Mutating a minibinder against regulatory protein RecX

The target was regulatory protein RecX from the FCB group: MHNPKNIPLEEILNKMRKYCAFQERCVSDVKKKIDKFLVSKNDKIQIINSLTIERYIDEERFAISYCQGKFNTKKWGKQKITNELIKKKISRENIETAINSISKIDYIKSLNNLIDFKIKFIKDKDVFKRNGKLARFLLQRGYEFDIIWNQINKNKIKNE

The starting minibinder was: YLASLSPENQESYLKFLALAIEELKKSIARGDSITGSRDTEELDRLIGAPDDPDSPAVDALFFD

Nothing was measured in the lab, and all structures and effects on binding are a model's predictions.

1. The binder mutations Y1T, P50Y, F62W and F63L were together predicted to be damaging. Y1 had rested against target D146 and W149, and P50 had only grazed the target. In helix 3, F62 and F63 had covered a patch including target Y19, F22 and F37. The model could not place the mutant reliably, so the cause remained unclear.

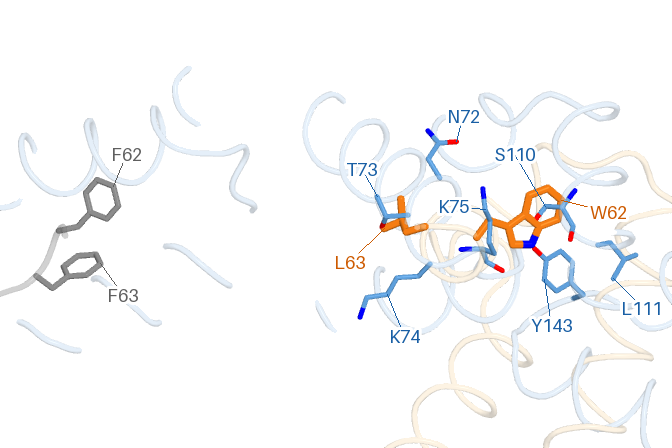
F62W and F63L overlaid on the parent pose, with target residues including T73, K74 and K75 (old side chains gray, new ones orange, target blue). Here and below, any dashes link polar atoms that lie close in one sampled model; some don't hold up in repeat predictions, and the text doesn't count them.

2. D39F with V58T made binding far less likely, by the model. D39, in helix 2, had formed salt bridges with target K118 and R136, whereas V58 hardly reached RecX. No dependable pose emerged, but removing a negative charge from between basic side chains seemed the likelier cause.

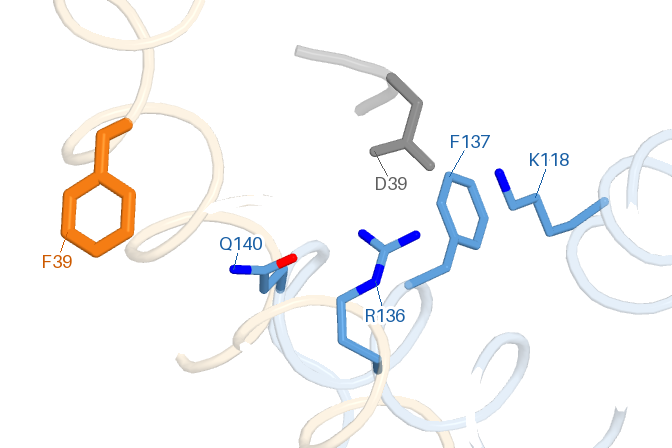
D39F overlaid on the parent pose, with target K118, R136, F137 and Q140.

3. The mutant carrying I34S and D59E was less likely to bind, by the model. Loop residue I34 had lightly brushed target L139 and Q140, and D59 in helix 3 had paired with target K33 and K36. Glutamate preserves that charge, and with the new pose uncertain, the contacts offered no clear explanation.

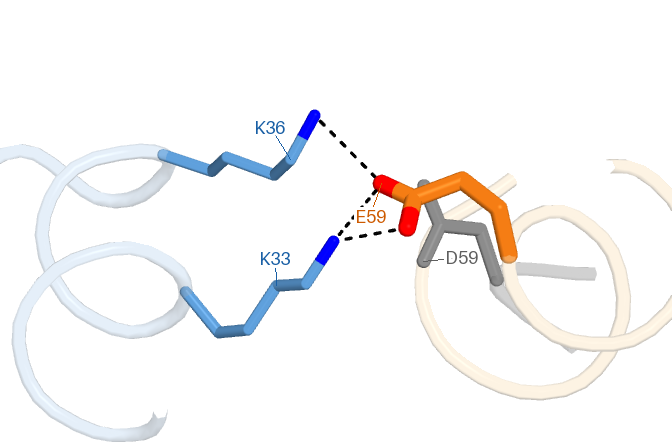
D59E with target K33 and K36.

4. Combining L5R and E23R was predicted to be severely damaging. L5 had leaned on target W149, and E23 in helix 1 had lain against target G132, K133 and R136. Those basic neighbors might repel an arginine, although the mutant had no trustworthy pose and either mutation could have contributed.

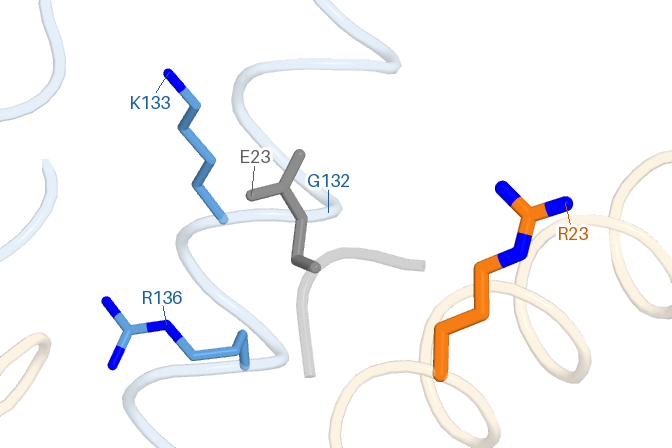
E23R overlaid on the parent pose, with target G132, K133 and R136.

5. With Y13W, E23D, S37W and L43I, the model found binding much less likely. Y13 had hydrogen-bonded to target D146 and S37 to target R136, which E23 also touched. L43 had sat against target F117 and R141. The altered shapes may have upset several of these fits, but the mutant's placement was too uncertain to tell.

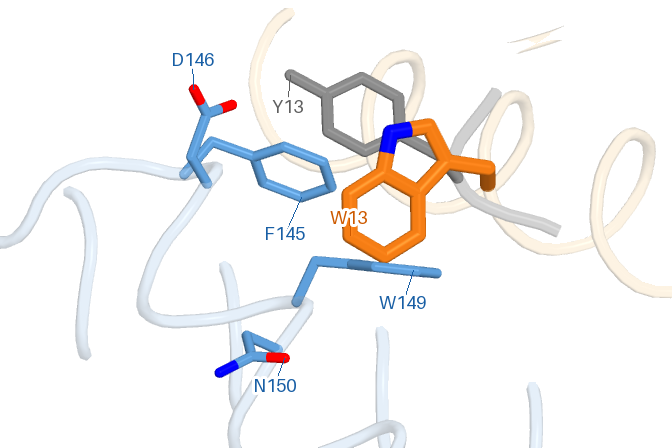
Y13W overlaid on the parent pose, with target F145, D146, W149 and N150.

6. A49R and F63M were predicted to be tolerated, without improving on the parent sequence. Loop position 49 shifted from target K74 to T73. Methionine at 63 kept only target K36 from the phenylalanine's broad patch. Binder V58 gained contact with target F22, perhaps offsetting this and other losses.

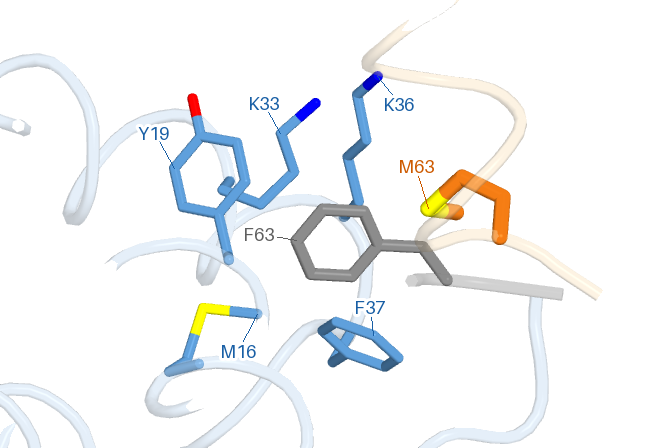
F63M with target M16, Y19, K33, K36 and F37.

7. F16L, L17I, E23D and F63G gave a mutant far less likely to bind, by the model. In helix 1, F16 had nestled among target A135, F145, W149 and I152, with L17 also on target F145 and E23 by target R136. Shorter side chains could have loosened this packing, while glycine removed the ring at 63. No reliable pose separated these possibilities.

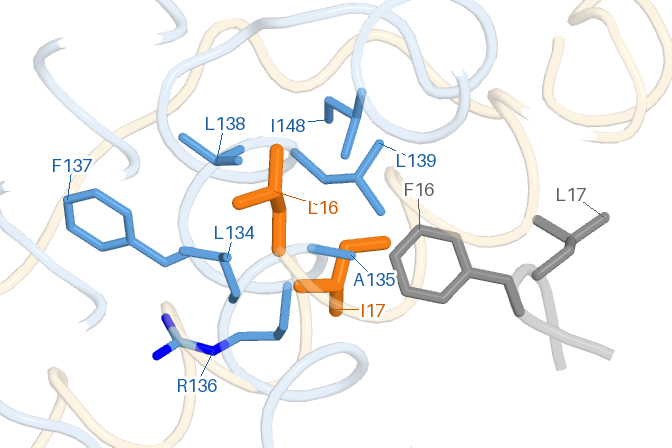
F16L and L17I overlaid on the parent pose, with target residues including A135, L139 and I148.

8. The pair D44Y and F62L was predicted to be damaging, leaving the starting design as the parent sequence. D44 in helix 2 had made a salt bridge with target R141, and F62 had touched target K18, Y19 and F22. Losing the charge pair was a plausible cost, though the model did not settle on a pose.

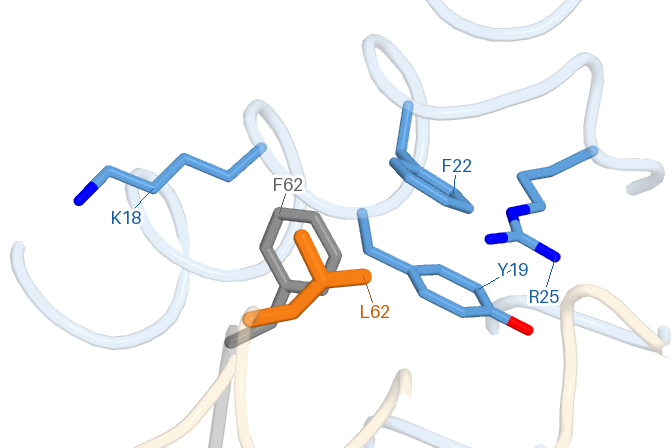
F62L with target K18, Y19, F22 and R25.

9. T35F and L43Y were predicted to be advantageous, and both entered the parent sequence. Loop position 35 kept its backbone hydrogen bond to target K80, and its new ring lay against target Q79, K80, N83 and G142. In helix 2, Y43 retained target F117 and R141 while also reaching L114 and F137. Both rings probably covered surface that the smaller residues had left open, but neither was tested alone.

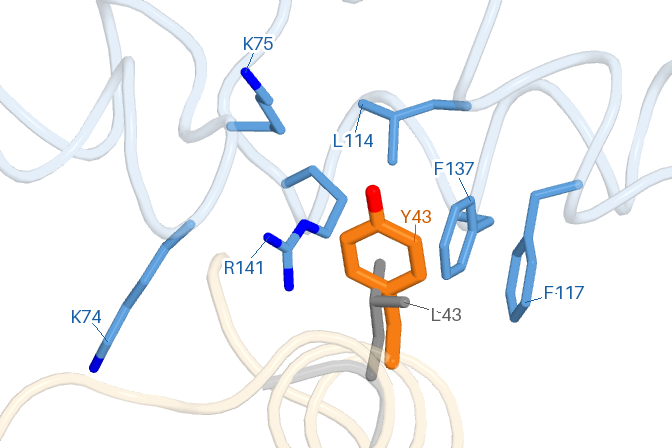
L43Y with target L114, F117, F137, R141, K74 and K75.

10. F16M with L19A made binding more likely, by the model, and this mutant became the parent sequence. Methionine occupied the phenylalanine's site among target N131, A135, F145, W149 and I152, and alanine still touched target F128. Binder S12 gained a hydrogen bond to target W149, and binder A20 met target A135. Slimmer side chains may have let helix 1 settle more snugly.

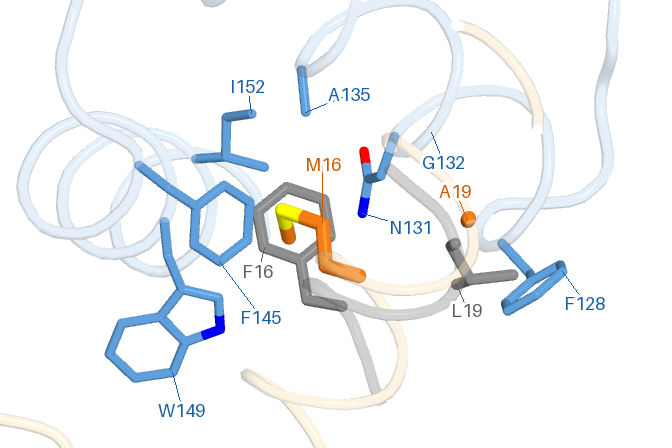
F16M and L19A with target residues including F128, A135, F145 and W149.

11. Together, F35W, G36Y, S37W and T40L were predicted to be highly damaging. W35 kept its packing but lost the backbone hydrogen bond to target K80, and Y36 added little. Position 37 gave up its hydrogen bond to target R136, and position 40 its backbone bond to target R141. So much added bulk may have distorted the loop leading into helix 2.

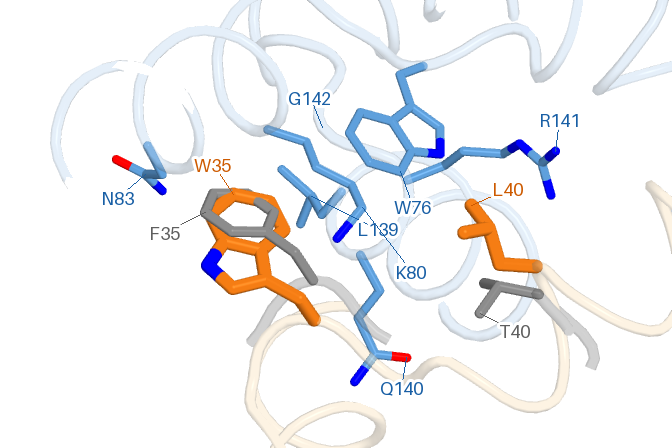
F35W and T40L with target residues including K80, N83, Q140 and R141.

12. The mutant with I34P, T40S, F62K and D64N was more likely to bind, by the model, and replaced the parent sequence. S40 shed the threonine's packing but kept the backbone hydrogen bond to target R141, while binder G36 gained one to target Q140. P34 remained peripheral, K62 touched only target F22, and N64 had no stable partner. Proline may have steadied the loop, but the contacts did not single out a cause.

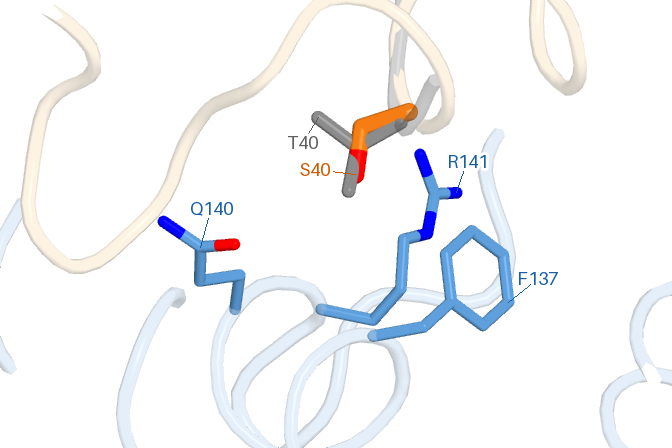
T40S with target F137, Q140 and R141.

13. P50N and D51N left the modelled likelihood of binding about the same and were not kept. P50 had only skimmed target K74, and neither D51 nor the asparagines held a lasting contact. These loop positions appeared to contribute little.

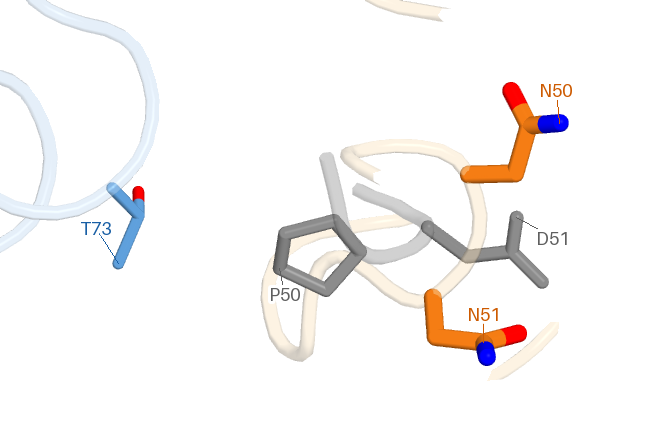
P50N and D51N with target T73.

14. Introducing L17K and D54G was predicted to be tolerated, and the parent sequence stood. Lysine still lay against target F145, presumably through its hydrocarbon stem. Glycine removed a hydrogen bond to target Q23 and a salt bridge with target R25, but also took a negative charge away from target D29. Those effects may have cancelled.

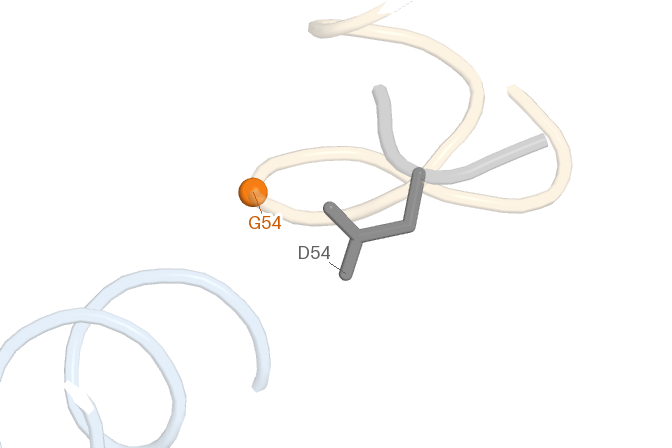
D54G with the parent binder overlaid on the mutant's pose and no target residue near enough to draw.

15. E23Q, Y43Q, P53N and F63L made the design far less likely to bind, by the model. Binder positions 23 and 53 kept their partners. Q43, however, traded target L114, F117 and R141 for F137, and L63 left target Y19 and F22. Binder D39 also lost its salt bridge with target K118. Removing the aromatic rings was the most plausible explanation.

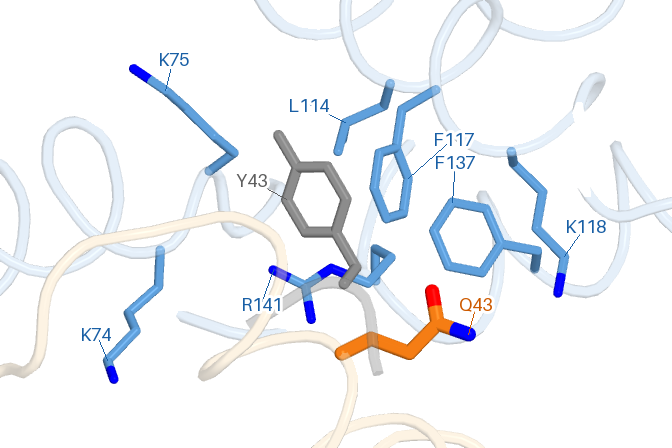
Y43Q with target residues including L114, F117, K118, F137 and R141.

16. The combination of Y1Q, A19F, Y43F and K62L was predicted to be tolerated, but was not carried forward. Q1 let go of target W149, F19 spread over target F128, K129 and G132, and L62 moved from target F22 to Y19. F43 preserved the tyrosine's contacts with target L114, F117 and R141, suggesting that the ring mattered more than the hydroxyl.

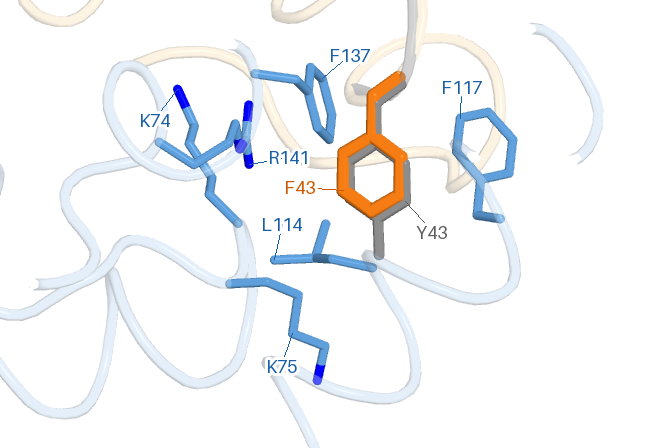
Y43F with target L114, F117, F137, R141, K74 and K75.

17. For L17S with S27H, the predicted effect was severely damaging. S17 still touched target F145. Further along helix 1, position 27 exchanged its hydrogen bond to target Q140 for a hydrogen bond and packing with target R136. The link to target Q140 may have been hard to replace, although serine at 17 also offered less hydrophobic surface than leucine or lysine.

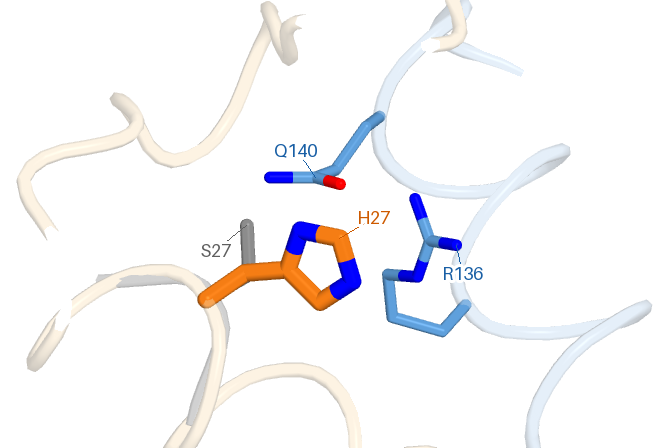
S27H with target R136 and Q140.

18. Y13H and F35Y produced a mutant about as likely to bind as the parent sequence, by the model, so neither was adopted. Histidine maintained the hydrogen bond to target D146 and the packing against target F145 and W149. Y35 kept the phenylalanine's contacts and added target Q140. Each new ring apparently did the old one's job.

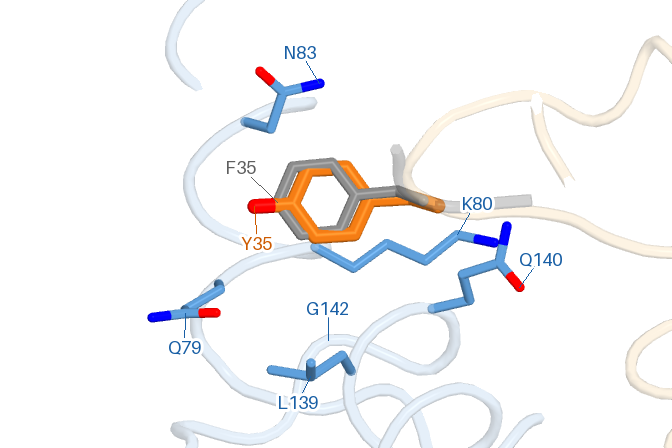
F35Y with target Q79, K80, N83, L139, Q140 and G142.

19. D32Q, D39F, I47N and P53S were predicted to be strongly damaging. F39 stayed against target F137 but could not form the salt bridges with target K118 and R136. S53 lost target Q23, while positions 32 and 47 had been marginal already. The binder shifted, and its S27 and S33 lost their hydrogen bonds to target Q140. As in mutant 2, the missing charge at 39 was the leading suspect.

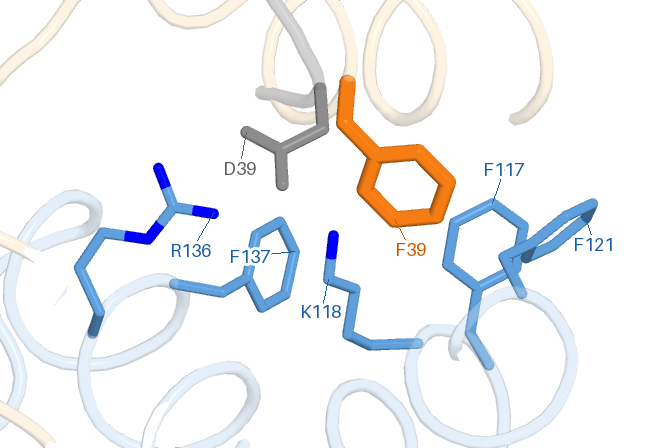
D39F with target F117, K118, F121, R136 and F137.

The best design was mutant 12, which by the model was far more likely to bind than the starting design. It carried F16M, L19A, I34P, T35F, T40S, L43Y, F62K and D64N.

Its sequence was: YLASLSPENQESYLKMLAAAIEELKKSIARGDSPFGSRDSEEYDRLIGAPDDPDSPAVDALKFN

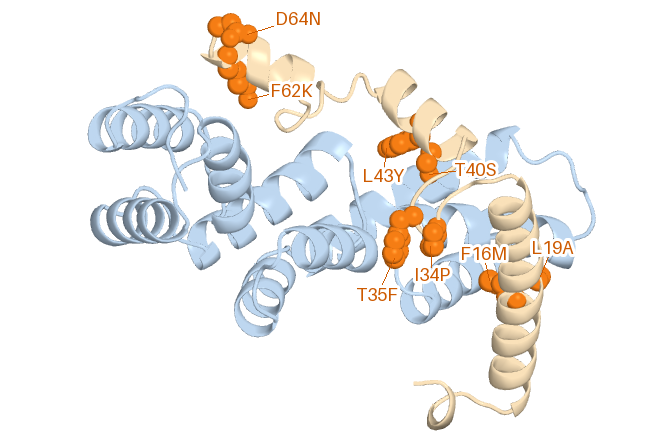
The final complex, with RecX in pale blue, the binder in pale orange and side chains that differ from the start as orange spheres.

Because mutations always came in groups, the preferences of single positions are inferences. The predictions favored a binder that held RecX through helix 1, the following loop and helix 2. In helix 1, that meant a hydrogen-bonding ring at 13 and a hydrophobic side chain such as methionine at 16, both against target F145 and W149. They also favored phenylalanine or tyrosine at 35, beside target K80 and N83, and at 43, against target L114 and F117.

Around this packing, the predictions favored acidic residues at binder 39 and 44, facing target K118, R136 and R141. Small residues at binder 27, 33, 36 and 40 suited the hydrogen bonds to target Q140 and R141. Binder positions 50, 51, 54 and 62 accepted some substitutions, and 63 accepted methionine.

The changes to avoid, by the model, were removing those acids, crowding positions 36 to 40 with bulky side chains, and giving up the ring at 43 or the hydrogen bond from S27. Binder E23 also looked best left alone beside target K133 and R136, since every mutant that changed it was predicted to be far less likely to bind.